# Mutating a minibinder against phosphoenolpyruvate--glycerone phosphotransferase

The binder covered a mostly helical surface of a Eubacteriales phosphoenolpyruvate--glycerone phosphotransferase, where a patch of hydrophobic side chains lay beside a group of acidic ones.

Target sequence: MISILIVSHSKALAEGAVEVAKQMADERLPIKAVGGLDDGSIGTDAVRIMEGLYSVYTEEGVLVFVDLGSSVLSTQMAMDLLGDEKMKSNIHIVNAPIVEGSIVAALQASIEDPIESIIEEAENAWKMNKL

Starting binder, 94 residues: QSLQEIEDLRKYKMLKRQLIALIIRVVPSKVDIPGAKDLDKVERQMKEFLRKVNEVMEKAKTLPQDYRENLQKLKDYFMLQLRKGEAKLAERRS

Structure prediction before any mutation:
């Protein structure tokens, strides 16, 4: 089973996205939130992201969802900090809306879809009709 | 042959996205039930989502078996969420 890490400049945003995604998920699916700085302010911390990656890591793959492009940079730094090319190769930053993408990914992971299909559908989640 | 494979894949992806969207709509209904003011409306919406799921499965009958089996997994997951919503409706009404 793959796992999901949700990274945001806001701890509360990342935690809220996880809460919603867990409604779609098998209870065994690893989903974790990372966000904010130690003083509670808005920001991203590559060390905290690296710790999050370790906590959910599986060789089947980790899908990372982000709020903004600067979270991508912090996540890439976190992946470098792992110091393990095998782990890094199994971590995928998904270019998807943080909420819609992680919901779709959690649902598909719960029915054990192939990771390539999960990434594709998450990337297309912005097209989902809400009306 | 290759054209049929392309057409089947496109149809499968379209139907899969429709099922995913319906699952996402039925899950919030079960979460919203504790605070809902019109339980009959919520129940009618959930039944309409089920009708749409069945329409998707009817359209899927022309697809290769592997695609049909994967769409069935999504329908099974929809039914699980629908059952949870029905249980919450019954709880609110008791």
């Amino acid at each position: 089973m793959i796992s999901i890490l949700i990274v945001s400049h806001s701890k509360a945003l990342a935690e809220g996205a996880v809460e919603v995604a867990k409604q779609m998920a098998d209870e065994r699916l690893p989903i974790k939130a990372v966000g904010g700085l130690d003083d509670g302010s808005i920001g991203t911390d590559a060390v905290r992201i690296m710790e999050g990656l370790y906590s959910v890591y599986t060789e089947e793959g980790v899908l990372v969802f982000v709020d903004l492009g600067s979270s991508v940079l912090s996540t890439q730094m976190a992946m470098d900090l792992l110091g393990d090319e095998k782990m890094k190769s199994n971590i995928h930053i998904v270019n998807a809306p943080i909420v819609e993408g992680s919901i779709v990914a959690a649902l598909q992971a719960s029915i054990e879809d192939p990771i390539e299909s999960i990434i594709e559908e998450a990337e297309n989640a912005w097209k989902m009709n809400k009306l | 042959q290759s054209l049929q494979e392309i057409e089947d894949l496109r149809k499968y992806k379209m139907l899969k996205r429709q099922l995913i969207a319906l699952i996402i709509r039925v899950v919030p209904s079960k979460v919203d039930i504790p605070g809902a003011k019109d339980l009959d409306k919520v129940e009618r919406q959930m039944k309409e989502f089920l009708r749409k799921v069945n329409e998707v499965m009817e359209k899927a009958k022309t697809l290769p078996q592997d695609y049909r089996e994967n769409l069935q997994k999504l329908k099974d997951y929809f039914m699980l969420q629908l059952r949870k919503g029905e249980a919450k409706l019954a709880e609110r009404r008791s």

In the starting model, binder helix 1 laid I20, I23, I24 and V27 across a patch that included target M24, I103, L107 and M128. Binder K13, K16 and R17 formed salt bridges with target E120, D113 and E121, respectively. From binder helix 3, L74 and Y77 rested against target I111.

Every structure here, and every gain, loss or lack of change, was computed rather than measured. All mutations were in the binder, and each mutant was compared with the parent sequence, meaning the best design up to that point.

## I24R/R25M

I24R/R25M ranked far lower than the parent sequence and was dropped. Binder I24 had nestled against target M24, I103 and M128, while R25 only grazed target L131. The mutant could not be placed reliably on the target. A charged arginine in that hydrophobic patch was the likelier cause, although neither mutation was tested alone.

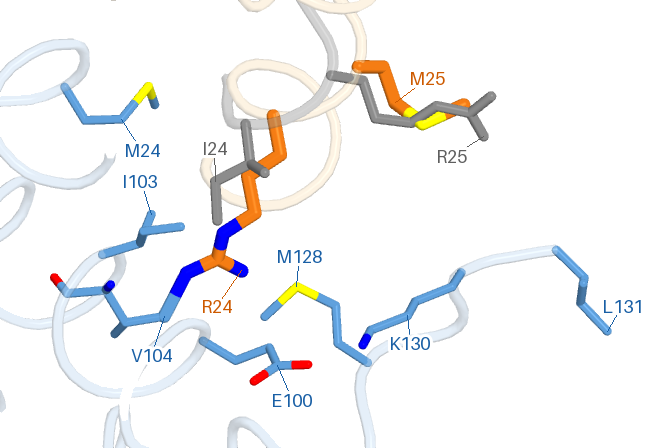
I24R/R25M near target M24, I103, M128 and L131, with old side chains in gray, new ones in orange and target residues in blue. Only one of the repeated predictions is pictured each time, with dashes for its possible hydrogen bonds; the text follows the consensus of the predictions, so the two can differ.

## K30R

K30R left the ranking about the same and was not kept. The helix 1 lysine had no lasting contact with the target, and arginine, which carries the same charge, merely brushed target Q23.

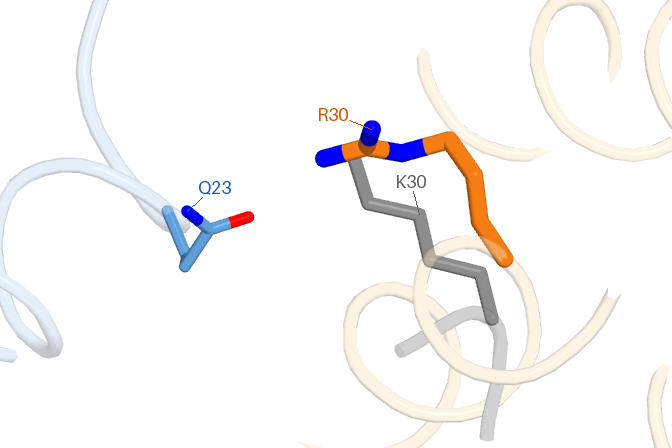
K30R beside target Q23.

## R25W/V31Y

R25W/V31Y was predicted to bind worse and was discarded. Both helix 1 positions lay at the rim of the interface, with R25 just reaching target L131 and V31 just reaching target Q23. The large aromatic rings may have crowded that rim, but the mutant's placement was too uncertain to tell.

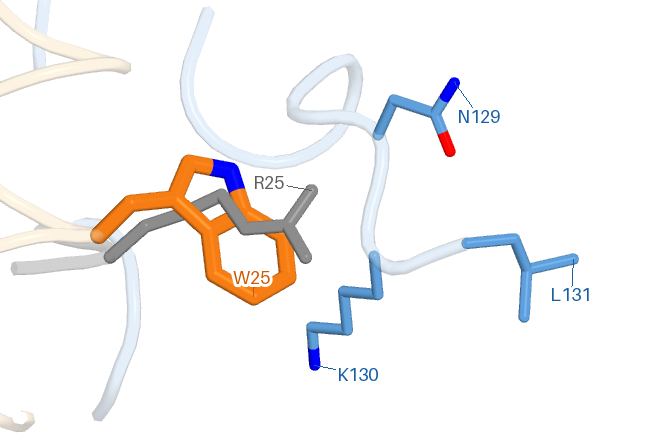
R25W with target N129, K130 and L131.

## D38N

With D38N, the modelled interaction was essentially unchanged, and the parent sequence stayed. Neither aspartate nor asparagine at this loop position engaged the target. Elsewhere, binder K16 gained a hydrogen bond to target Q108, with no evident benefit.

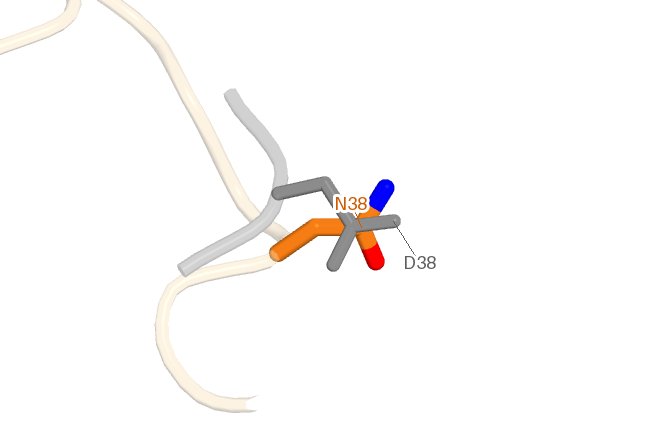
D38N, with no target residue near enough to be drawn.

## I23T

I23T ranked higher and became the parent sequence. Threonine, smaller and more polar than isoleucine but also branched, still leaned on target L107 from helix 1, and binder Y77 gained contact with target S110. The smaller residue may have let helix 3 settle more closely, though the contacts gave only a partial explanation.

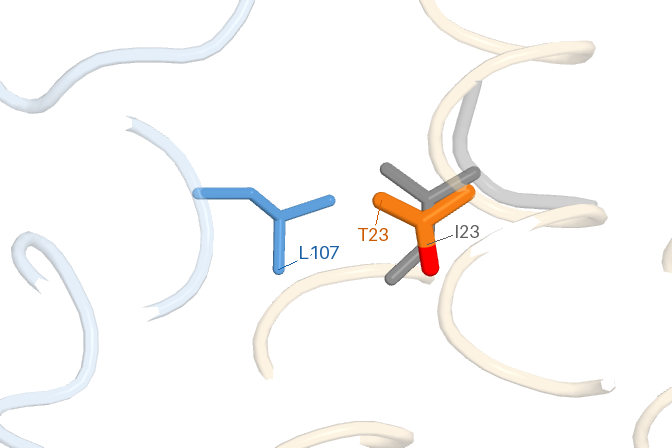
I23T next to target L107.

## V31A/K73L

V31A/K73L was predicted to destabilize the complex and was set aside. Position 31 had no persistent target contact as either valine or alanine. In helix 3, K73 had lightly touched target I111, E112 and D113, whereas leucine made no lasting contact. Losing a positive charge near those acidic residues could have contributed, but the two mutations were not separated.

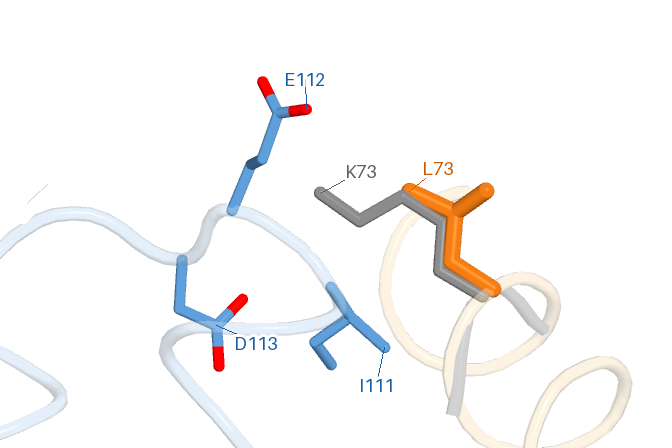
K73L with target I111, E112 and D113.

## K13M/L74S

K13M/L74S was predicted to bind far worse and was rejected. Binder K13 had formed a salt bridge with target E120, and L74 had rested on target I111. Methionine has no charge to pair with glutamate, and serine offers little hydrophobic surface. No dependable binding position emerged, and either loss could have been responsible.

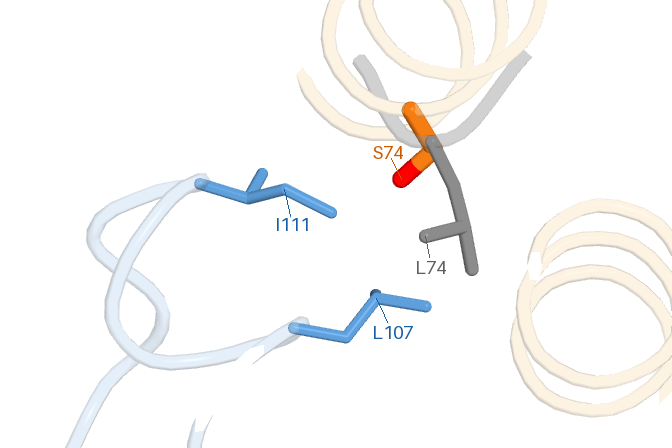
L74S near target L107 and I111.

## Y77S

The modelled interaction got weaker with Y77S, so tyrosine stayed. From helix 3, it had hydrogen-bonded to the backbone of target M24 and lain against target L107, S110 and I111. Serine only skimmed L107 and I111, and binder I24 also lost contact with target M24. New contacts from binder K73 to target I111, and from binder Q81 to the backbone of target Q23, did not compensate. Position 77 appeared to need a longer reach.

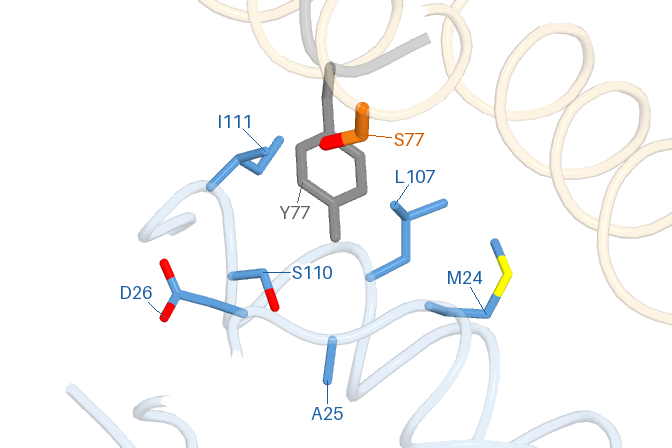
Y77S with target M24, L107, S110 and I111.

## R17Q/A21Y

R17Q/A21Y ranked about level with the parent sequence and was not adopted. In helix 1, glutamine replaced the salt bridges from R17 to target E120 and E121 with a hydrogen bond to E121. Tyrosine kept the contact A21 had made with target M128 and added a hydrogen bond to the backbone of target N124. A loss and a gain may have cancelled, or both may have been small.

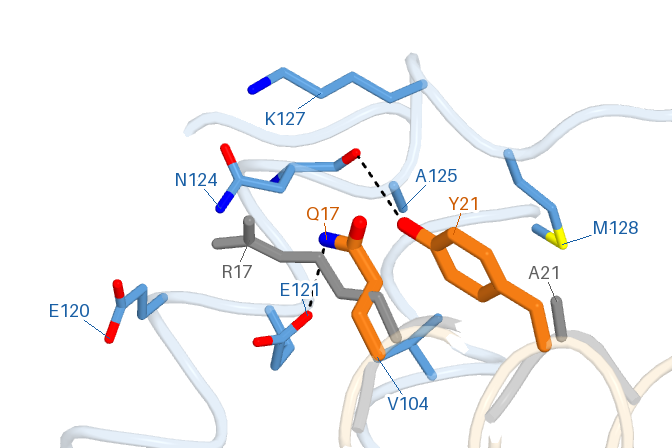
R17Q/A21Y among target E120, E121, N124 and M128.

## P28F/Y77R

P28F/Y77R was predicted to stabilize the complex greatly and became the parent sequence. Proline in helix 1 had made no steady contact, whereas phenylalanine lay against target V20, M24 and I103, a hydrophobic surface well suited to an aromatic ring. Removing proline may also have favored the helix. Arginine at 77 hydrogen-bonded to the backbone of target A25 as well as M24, and kept contact with target L107 and I111, though not S110.

Elsewhere, binder R25 gained a hydrogen bond to the backbone of target N129, binder N70 gained one to target D113, and binder V31 met target Q23. Binder K16 lost its hydrogen bond to target S117. This mutant alone could not apportion the gain between its mutations.

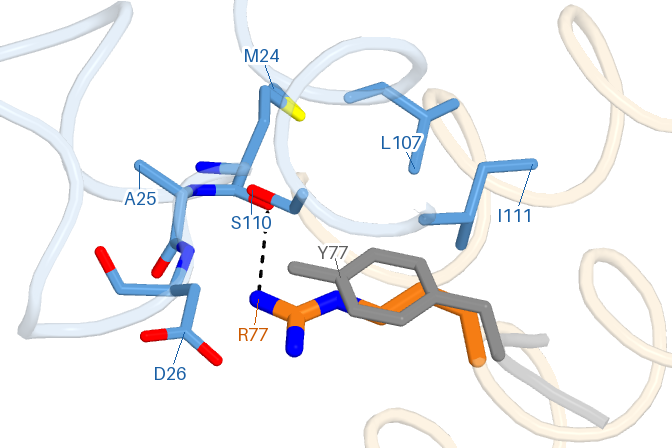
Y77R with target M24, A25, L107, S110 and I111.

## V27T/F49H

V27T/F49H ranked lower and was not carried forward. Threonine touched target Q23 and M24 as valine had, but brought a hydroxyl next to the methionine. Position 49, in helix 2, had no regular target contact before or after. Binder F28 lost target I103 and picked up Q23, while binder K16 and Q81 gained hydrogen bonds to target S117 and the Q23 backbone, respectively. Added polarity at 27 or an effect of H49 on the fold could explain the decline.

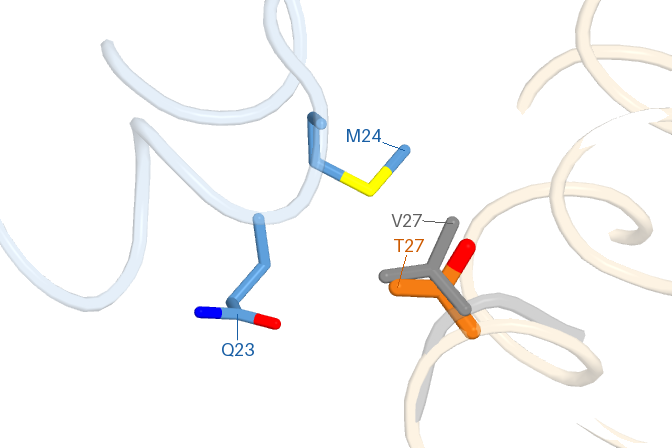
V27T against target Q23 and M24.

## R17K/L74Q

R17K/L74Q made little difference to predicted binding, and the parent sequence was retained. Lysine kept the salt bridge to target E121, lost the one to E120 and touched target N124. Glutamine traded the leucine's contacts with target L107 and I111 for a hydrogen bond to target Q108. Binder K73 gained a hydrogen bond to the target I111 backbone, while binder I20 lost target L107 and binder R77 lost its bond to target A25. These exchanges seemed to balance out.

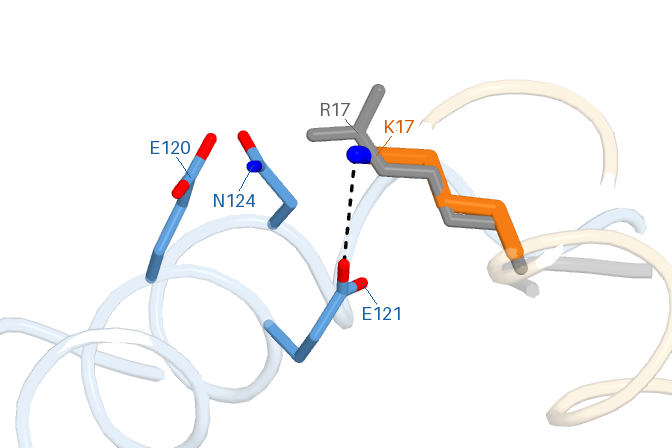
R17K with target E120, E121 and N124.

## Y12F/M79E

The modelled interaction got stronger with Y12F/M79E, which became the parent sequence. Neither position 12 in helix 1 nor position 79 in helix 3 engaged the target before or after, and binder R77 lost its contact with target L107. The contacts did not explain the gain; an effect on the binder's own fold or charge was possible.

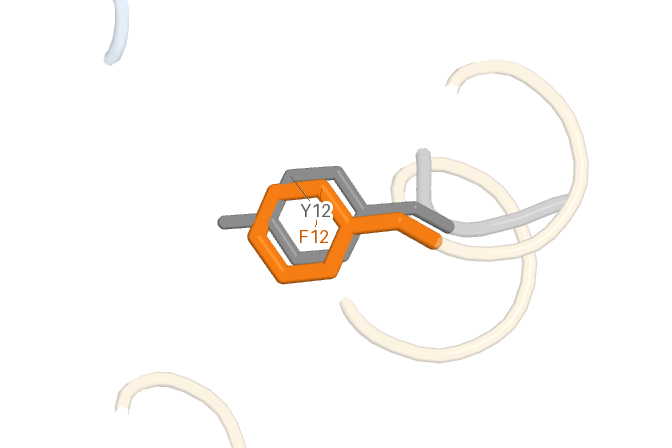
Y12F, with no target residue within drawing range.

## F28L

F28L ranked about the same, so phenylalanine was kept. Leucine still touched target M24 but no longer reached V20 or I103. A medium-sized hydrophobic side chain was apparently enough at this helix 1 position.

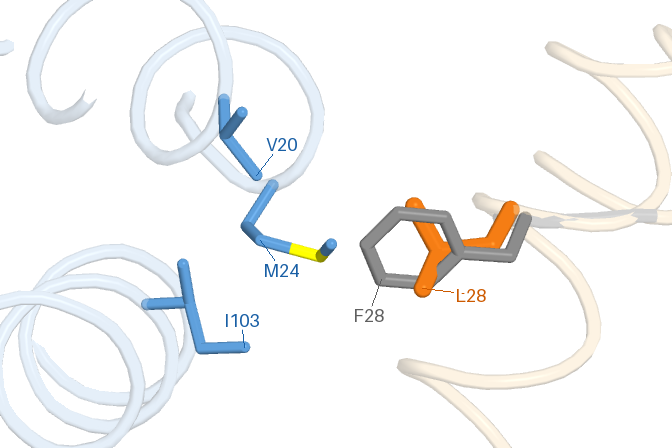
F28L near target V20, M24 and I103.

## L74F

Predicted stability hardly changed with L74F, which was not taken up. Leucine had touched target L107 and I111, while the larger ring kept I111, left L107 and reached target Q108 and D113. This helix 3 site seemed to accept extra bulk without rewarding it.

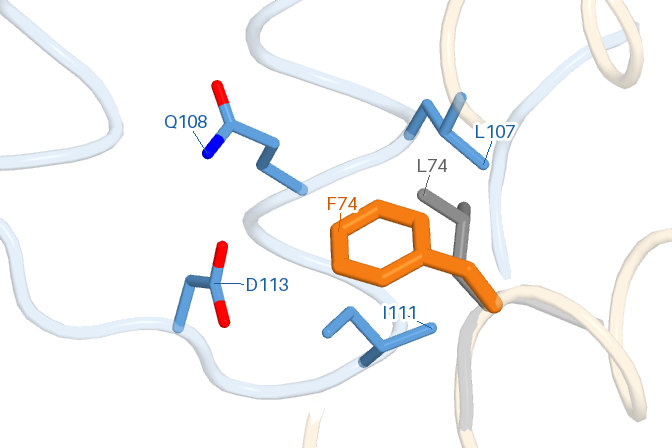
L74F with target L107, Q108, I111 and D113.

## V27T/Q81F

V27T/Q81F was predicted to bind worse and was dropped. Threonine again preserved the contacts with target Q23 and M24. In helix 3, Q81 had only grazed target Q23, and phenylalanine settled on target M24. Binder F28 gained target Q23, and binder R77 regained target L107 but lost its hydrogen bond to the target A25 backbone. A second decline involving V27T suggested that polarity suited position 27 poorly, though it was never tested alone.

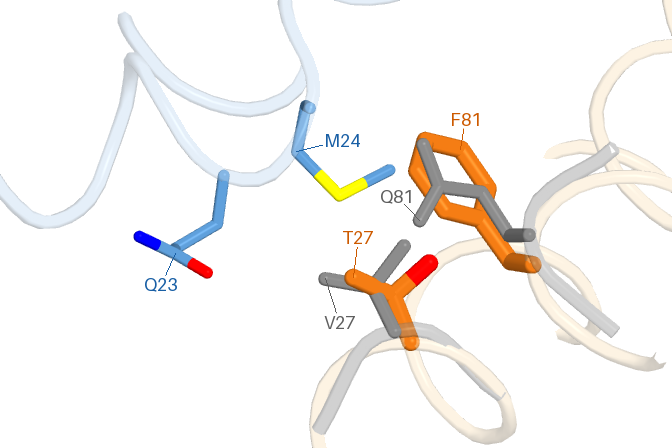
V27T/Q81F beside target Q23 and M24.

## K16G/F28A

K16G/F28A was predicted to destabilize the complex severely and was discarded. Glycine removed the salt bridge to target D113, and alanine lost the ring's contacts with target V20, M24 and I103. The binder shifted on the target, and its R17 lost the salt bridge to target E120. Helix 1 had probably lost an anchor at each end of its contact surface, and glycine may also have loosened the helix.

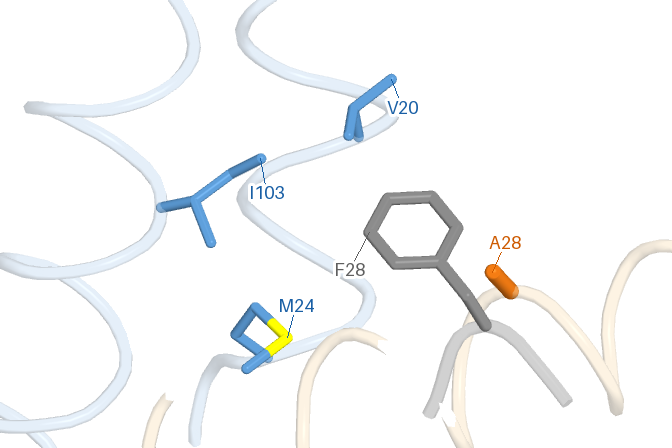
F28A with target V20, M24 and I103.

## K13N/V27E

The modelled interaction became much weaker with K13N/V27E, and the parent sequence stood. Asparagine, short and uncharged, lost the salt bridge to target E120. Glutamate still touched target Q23 and M24, but put a charge where valine had offered a nonpolar surface. Binder V31 lost target Q23, while binder R77 regained target L107. Both mutations plausibly contributed.

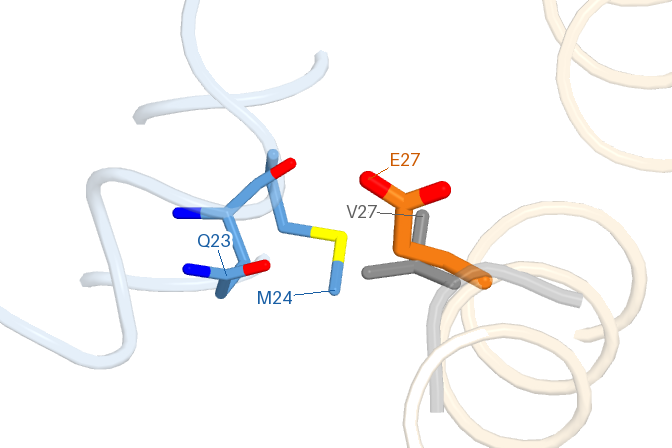
V27E against target Q23 and M24.

## T23V/R77Y

T23V/R77Y ranked roughly level and was not kept. Valine touched target L107 just as the similarly sized threonine had. Tyrosine hydrogen-bonded to the backbone of target M24 and D26, in place of M24 and A25, and lay against target M24, S110 and I111. Binder I20 and L74 both lost target L107. Neither the threonine hydroxyl nor the arginine charge appeared essential, although opposing effects could have been hidden.

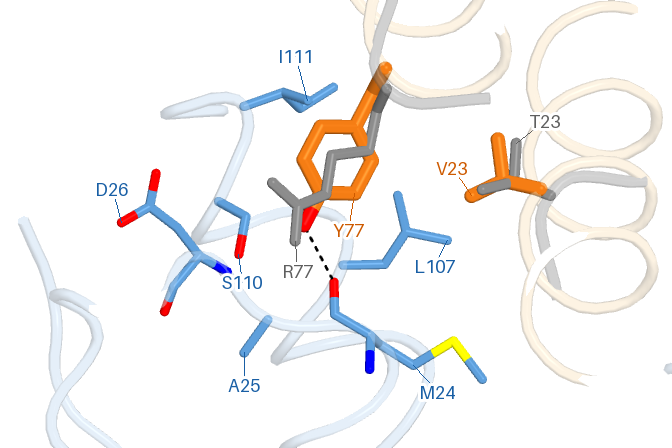
T23V/R77Y with target M24, A25, D26, L107, S110 and I111.

## Y12F/I23T/P28F/Y77R/M79E

The best design overall carried Y12F/I23T/P28F/Y77R/M79E. It ranked far higher than the starting binder, and its interface was predicted with confidence.

Final sequence: QSLQEIEDLRKFKMLKRQLIALTIRVVFSKVDIPGAKDLDKVERQMKEFLRKVNEVMEKAKTLPQDYRENLQKLKDRFELQLRKGEAKLAERRS

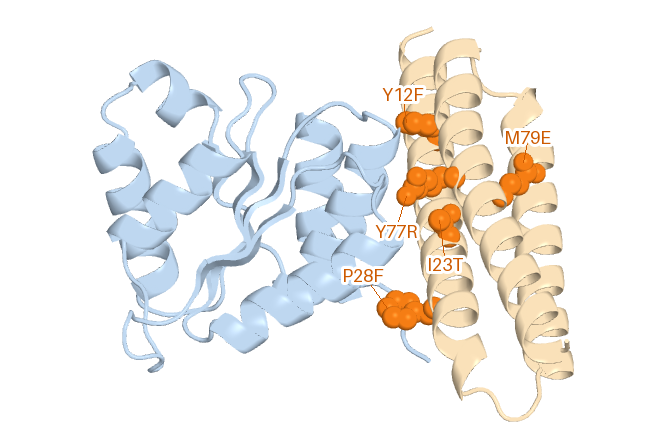
The whole final complex, with the target in pale blue, the binder in pale orange and side chains that differ from the start as orange spheres.

## What the predictions favored

The predictions favored a hydrophobic face on binder helix 1, with I20 on target V104, L107 and Q108, I24 on target M24, I103 and M128, and V27 on target Q23 and M24. Position 28 did well with phenylalanine or leucine against target M24. At 23, threonine outranked isoleucine beside target L107, and valine also appeared acceptable.

Facing the acidic residues, they favored lysines at binder 13 and 16, paired with target E120 and D113, though these were only replaced in double mutants. Binder 17 seemed more flexible, reaching target E121 as arginine, lysine or glutamine. On helix 3, position 77 called for a long side chain, such as arginine or tyrosine, able to hydrogen-bond to the target backbone at M24. Position 74 accepted leucine, phenylalanine or, alongside R17K, glutamine.

The clearest thing to avoid was a short serine at binder 77. Paired mutations also argued against a charge at 24, polar or charged residues at 27, alanine at 28, aromatic bulk at 25 and 31 together, and removing the lysines near the target's acidic residues.